The target is cytochrome c from Pseudomonadota.

Target sequence: MKKILLISTLLISLSSISYSDNHYPITRDSQLMIARGKIAYQNNCVSCHQVNLSGAENWKGVDEDGHRKAPPLNGTGHTWHHDDETLHKIIKYGLVGIISDYEGKMGAFGDKLNDKDIDSVLAYIKSFWPDDYYKHQINLSK

Starting binder: MSLSDLTLNPLELLIEELSLKLSYFIENFPSASGDRRERIIRRIERTSRQLARVIRAYRERIAQ

Predicted structure:
Amino acid sequence: MKKILLISTLLISLSSISYSDNHYPITRDSQLMIARGKIAYQNNCVSCHQVNLSGAENWKGVDEDGHRKAPPLNGTGHTWHHDDETLHKIIKYGLVGIISDYEGKMGAFGDKLNDKDIDSVLAYIKSFWPDDYYKHQINLSK
Amino acid sequence: MSLSDLTLNPLELLIEELSLKLSYFIENFPSASGDRRERIIRRIERTSRQLARVIRAYRERIAQ
Repeated sequence: MKKILLISTLLISLSSISYSDNHYPITRDSQLMIARGKIAYQNNCVSCHQVNLSGAENWKGVDEDGHRKAPPLNGTGHTWHHDDETLHKIIKYGLVGIISDYEGKMGAFGDKLNDKDIDSVLAYIKSFWPDDYYKHQINLSK
Repeated sequence: MSLSDLTLNPLELLIEELSLKLSYFIENFPSASGDRRERIIRRIERTSRQLARVIRAYRERIAQ
């Protein structure tokens, strides 16, 4: 008598989901993601946005070269007004990569940071936000 | 990447950024003189054109 038990275990079709699949909204619930984001932030963002995410003094203005100053990322600026796709694109491409002829100091990080690193930086940034700002921005990103 | 490929939210961010930049130069124009005055007026002109392009893209998006 033939035993059919081995055939049923071979029919599992696995579709792998890559990181590039839609994973928005980016939450602040994973401590591992926040820790990854902190490292990436310290290595790539802190020189302009500061260790405490406060941005530059008088950040609504420009510097002596006429370039926009680094805004705060801790919720006291406008970052939480924008959805995750927008924030990801700004980090990946920079304003210089989006507006041809734009002159500014926020360049493209896509060659230094992969998409998971960029989203981990966003999770770290969101860990500083008041709960109501965080909830608002999560709803924009759904 | 083209402005016409953007959704409304990134266009709103660009409007905000360019508006802050333009506002700074406009506020500083009356007190400027010499070479600084010429640099500021050129920055007003350039930033105004950039903002107009972004606003046009925004209007076209909401008309769809």

None of these binders has been made or tested, and all structures and binding effects are predictions.

Round 1 applies N9→L + L13→F to the starting binder. N9 hydrogen-bonds to target H82, D83 and T86, while L13 rests on H82, T86 and I90. The variant is predicted to engage the target more strongly and becomes the baseline. L9 gives up the hydrogen bonds and lies against D83, and F13 covers the same patch as the leucine. The ring may fill it better, but neither mutation can take the credit alone.

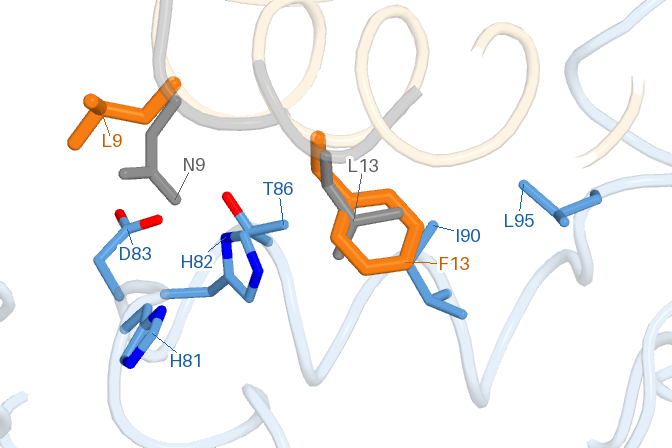
N9→L + L13→F near target H82, D83, T86 and I90, with old side chains gray, new ones orange and target residues blue. Throughout, dashed lines are the polar contacts of just the one model drawn; the description keeps to bonds found in a majority of the models.

Round 2 tries M1→Y, where the binder's terminal methionine lies across target K89, Y93 and I98. Much predicted affinity is lost, and no reliable pose emerges. A rigid ring may fit this surface less well than a flexible, nonpolar chain.

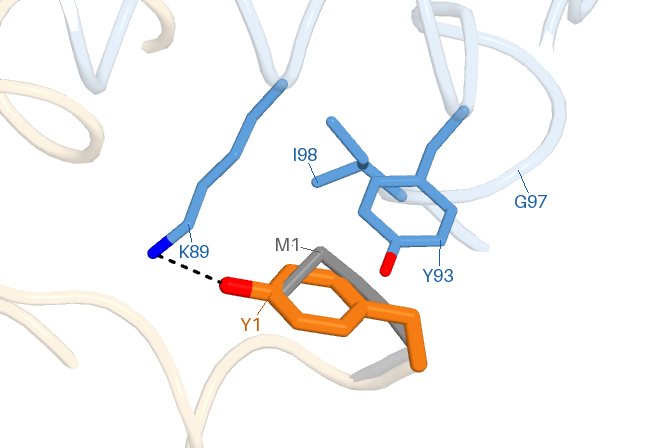
M1→Y beside target K89, Y93 and I98.

Round 3 pairs K21→H + Y24→W on the binder's first helix. K21 contacts target R68 and hydrogen-bonds to the E103 backbone, and Y24 sits on G61 and V62. The modelled association is heavily disfavored relative to the baseline, with no dependable pose. Histidine may lack the reach, or tryptophan may crowd the target loop.

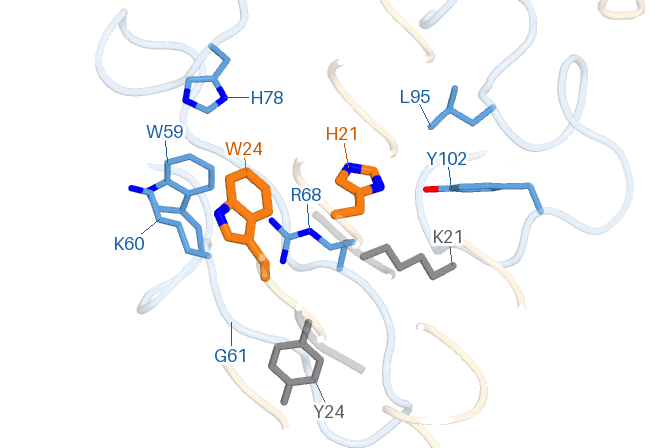
K21→H + Y24→W near target K60, G61 and R68.

Round 4 combines L3→F + R46→K. Binder L3 only grazes target I98, while R46 contacts D101 and forms a salt bridge with E103. The variant is predicted to bind far more weakly and cannot be placed with confidence. Lysine keeps the charge, so arginine's shape may matter, but the added bulk at position 3 could equally be responsible.

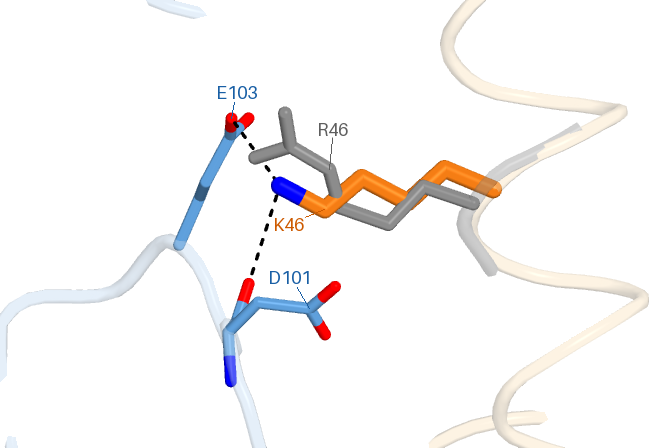
R46→K beside target D101 and E103.

Round 5 tests R53→A, at an arginine that hydrogen-bonds to the backbone of target S100. Predicted affinity is essentially neither gained nor lost, and the baseline stays. A53 makes no lasting contact, which suggests that this hydrogen bond contributes little.

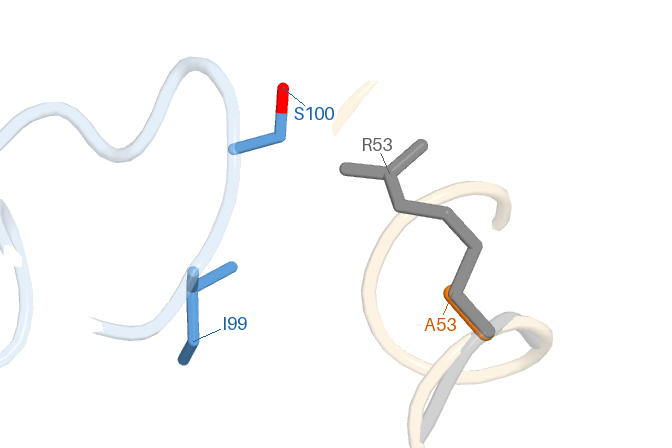
R53→A beside target I99 and S100.

Round 6 introduces F13→M + E17→K. Binder F13 covers target H82, T86 and I90, and E17 touches L95 and pairs with R68. The computed association is strongly disfavored, leaving no trustworthy pose. Lysine would bring a positive charge up to R68 just as the aromatic ring is removed, and either change could do harm.

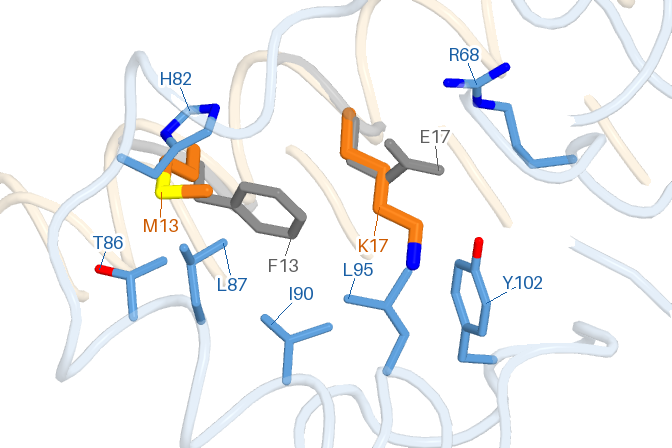
F13→M + E17→K near target R68, H82, T86 and I90.

Round 7 makes T7→Y in the binder's N-terminal loop, where threonine just brushes target E85. The variant is predicted to engage the target far less strongly, and its placement is uncertain. So light an original contact does not explain the drop.

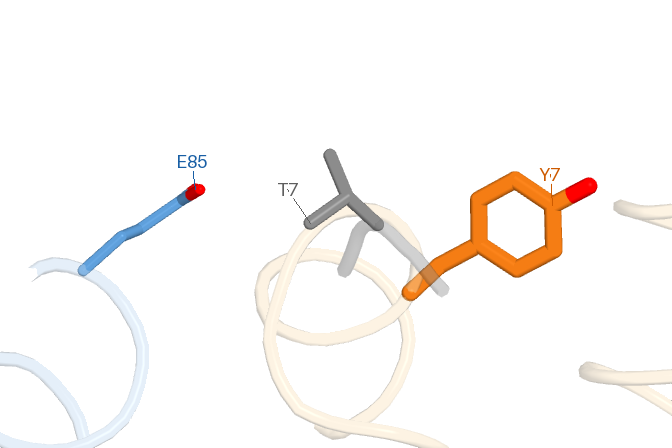
T7→Y beside target E85.

Round 8 tries R43→T on the binder's second helix. The arginine lies on target G66 and hydrogen-bonds to the D65 backbone. Predicted affinity falls. T43 has no stable contact, and binder K21 also loses its bond to the target E103 backbone. Threonine is probably too short to span the gap.

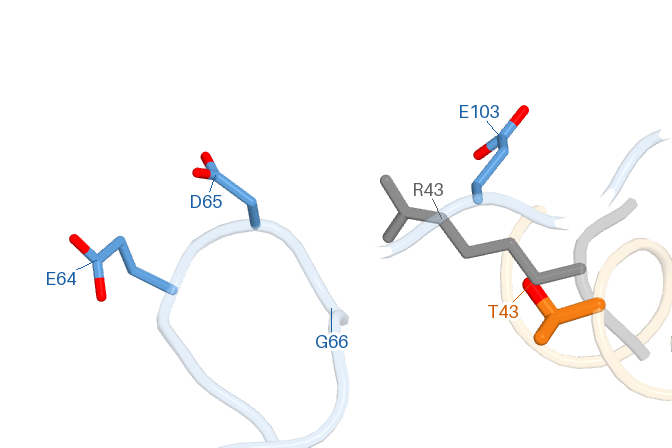
R43→T near target D65 and G66.

Round 9 tests Q50→N. The glutamine rests on target I99 and Y102 and hydrogen-bonds to the backbone of S100 and D101. The modelled association is much less favorable than the baseline's. N50 still touches I99 and bonds to D101, but loses Y102 and the backbone bonds. In this pose, the shorter amide seems to fall short of them.

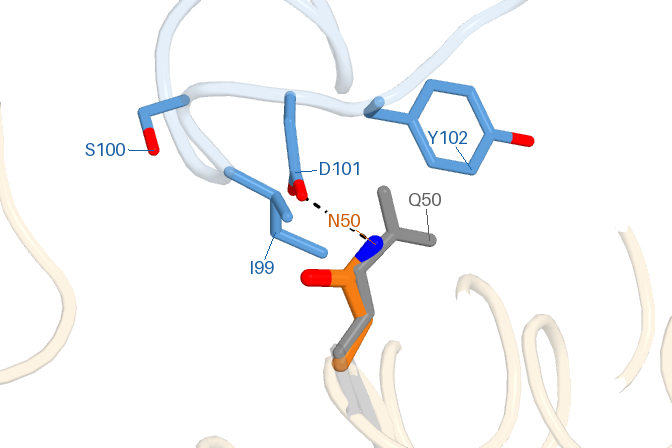
Q50→N among target I99, S100, D101 and Y102.

Round 10 applies M1→E to the methionine lying on target K89, Y93 and I98. The variant is expected to bind less strongly than the baseline. E1 forms a salt bridge with K89 and keeps Y93, but leaves I98. An exposed ion pair may not repay the lost nonpolar contact, and methionine outperforms both replacements.

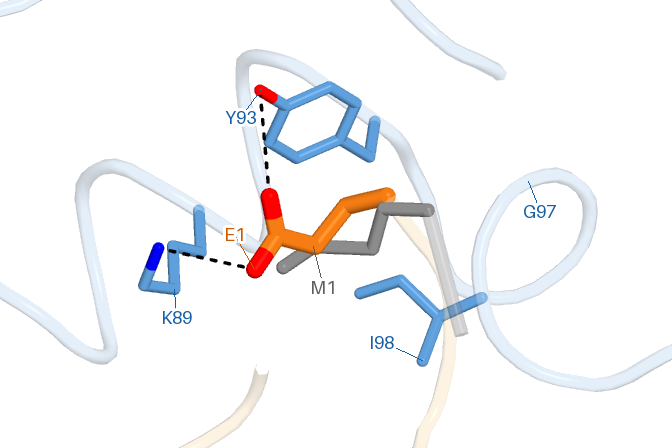
M1→E beside target K89, Y93 and I98.

Round 11 introduces P10→T early in the binder's first helix, where proline presses on target T86. Predicted affinity is gained, and this variant becomes the baseline. T10 contacts and hydrogen-bonds to target H82. Nearby, binder L9 moves from target D83 to H81, L6 moves from K89 to I98, and T7 reaches D83. Threonine offers a hydroxyl and a backbone NH, both absent from proline, which probably suit this polar patch.

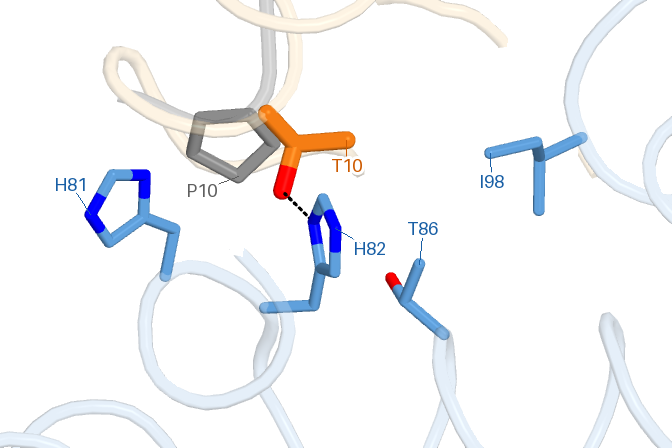
P10→T near target H81, H82 and T86.

Round 12 makes E17→G, at the glutamate that lies against target R68 and forms a salt bridge with it. The computed association is disfavored relative to the baseline. G17 scarcely reaches R68, and binder L20 loses it too. Together with round 6, this suggests that R68 needs an acidic partner, although glycine may also loosen the helix.

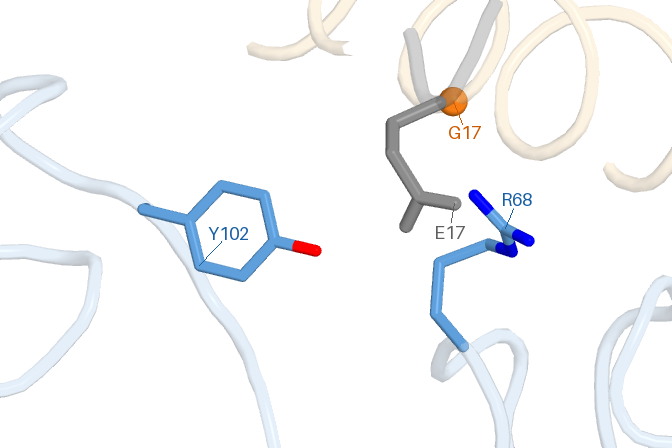
E17→G beside target R68 and Y102.

Round 13 tries R46→Y, replacing the arginine paired with target E103. The variant is predicted to engage the target less strongly. Y46 only skims E103, and a neutral ring cannot form the salt bridge. That loss is the likely cause, though round 4 leaves open whether any positive charge would do.

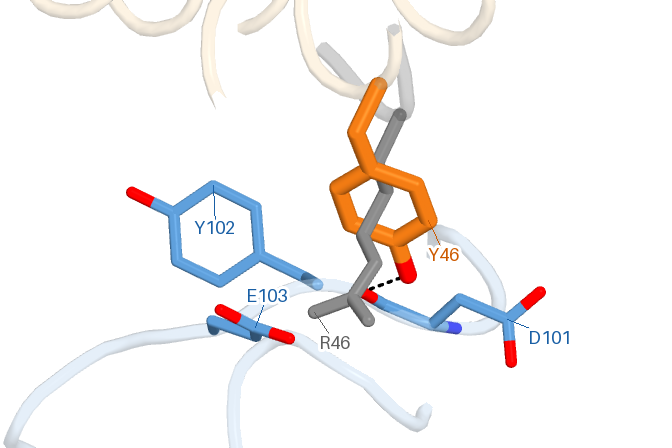
R46→Y near target D101, Y102 and E103.

Round 14 applies Q50→N to the baseline that now carries T10. Here Q50 touches target I99 and bonds to the S100 and D101 backbone. Predicted affinity is about unchanged, and glutamine stays. N50 keeps both I99 and the S100 bond. Unlike in round 9, there is no Y102 contact to lose and a backbone bond survives, so the cost of shortening appears to depend on the pose.

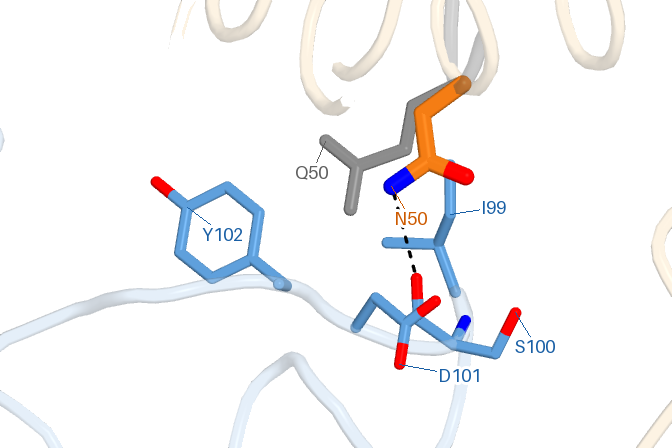
Q50→N among target I99, S100, D101 and Y102.

Round 15 tests L9→V, where the binder's leucine leans on target H81. The modelled association is sharply disfavored. V9 makes only glancing contact with H81 and H82, and binder T7 slips off target D83. Valine's shorter reach and lower helix propensity may both contribute.

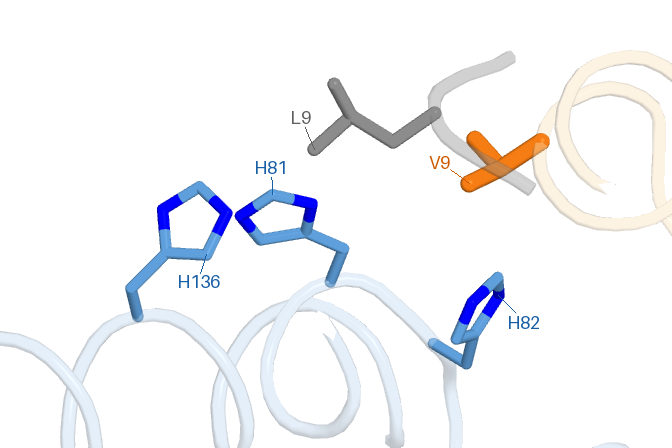
L9→V near target H81 and H82.

Round 16 makes F13→M alone, with the ring now lying against target H78 and H82. The variant is predicted to bind far less strongly. M13 keeps H78 but loses H82, so this half of round 6 is damaging by itself on the current baseline. A broad, flat ring probably suits the histidines better than a thin, flexible chain.

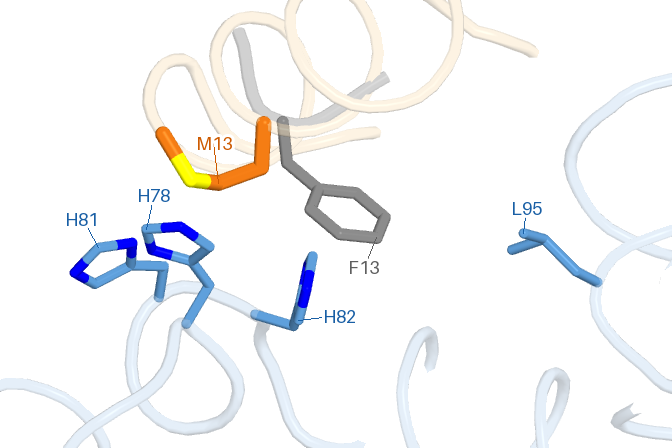
F13→M near target H78 and H82.

Round 17 tries Y24→S. The tyrosine lies on target V62, E64 and G66 and hydrogen-bonds to the D63 and E64 backbone. Predicted affinity rises, and the variant becomes the baseline. The pose shifts, with S24 bonding to the target K60 backbone and nestling against G61 and V62. At the far end, binder M1, L6 and L9 return to target Y93, K89 and D83, respectively. A small side chain may let the helix settle against the loop, consistent with the poor showing of the tryptophan-bearing variant in round 3.

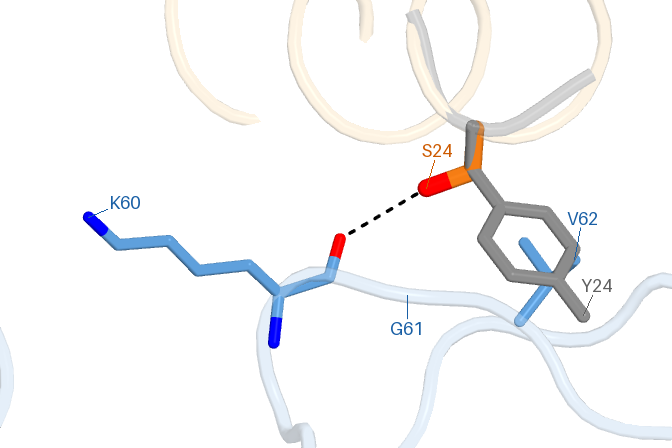
Y24→S beside target K60, G61 and V62.

The best design overall carries N9→L + P10→T + L13→F + Y24→S. It is predicted to bind far better than the starting binder, with a confidently modelled interface.

Final binder: MSLSDLTLLTLEFLIEELSLKLSSFIENFPSASGDRRERIIRRIERTSRQLARVIRAYRERIAQ

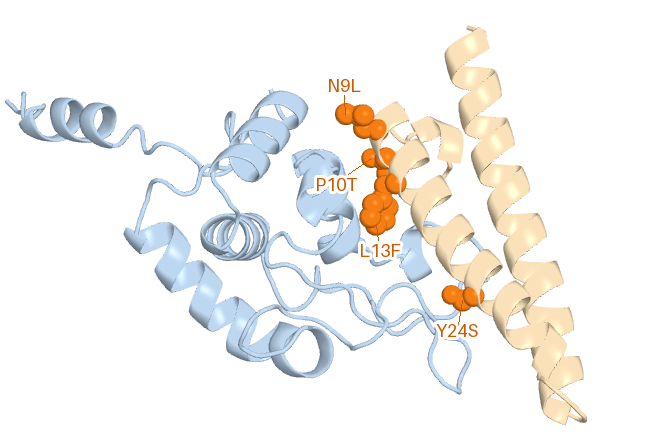
The final complex, with the target pale blue, the binder pale orange and the mutated side chains as orange spheres.

The predictions favor a first helix with leucine at 9 against target D83, threonine at 10 hydrogen-bonding to T86 in the final pose, and phenylalanine at 13 over H82, T86 and I90. Further along, they favor glutamate at 17 facing target R68 and a small polar residue at 24 against the K60 to V62 loop. Binder L14 and L18 cover target I98, I99 and Y102, and K21 reaches the E103 backbone, though none of these is mutated on its own.

On the binder's second helix, the models prefer long side chains: R43 for the target D65 backbone, R46 for E103, and Q50 as the safer amide for the S100 and D101 backbone. Binder R53 appears dispensable, while methionine remains the best residue tried at position 1. The changes to avoid are tyrosine at 1 or 7, shorter side chains at 9 or 43, methionine at 13, and loss of the charge at 17 or 46.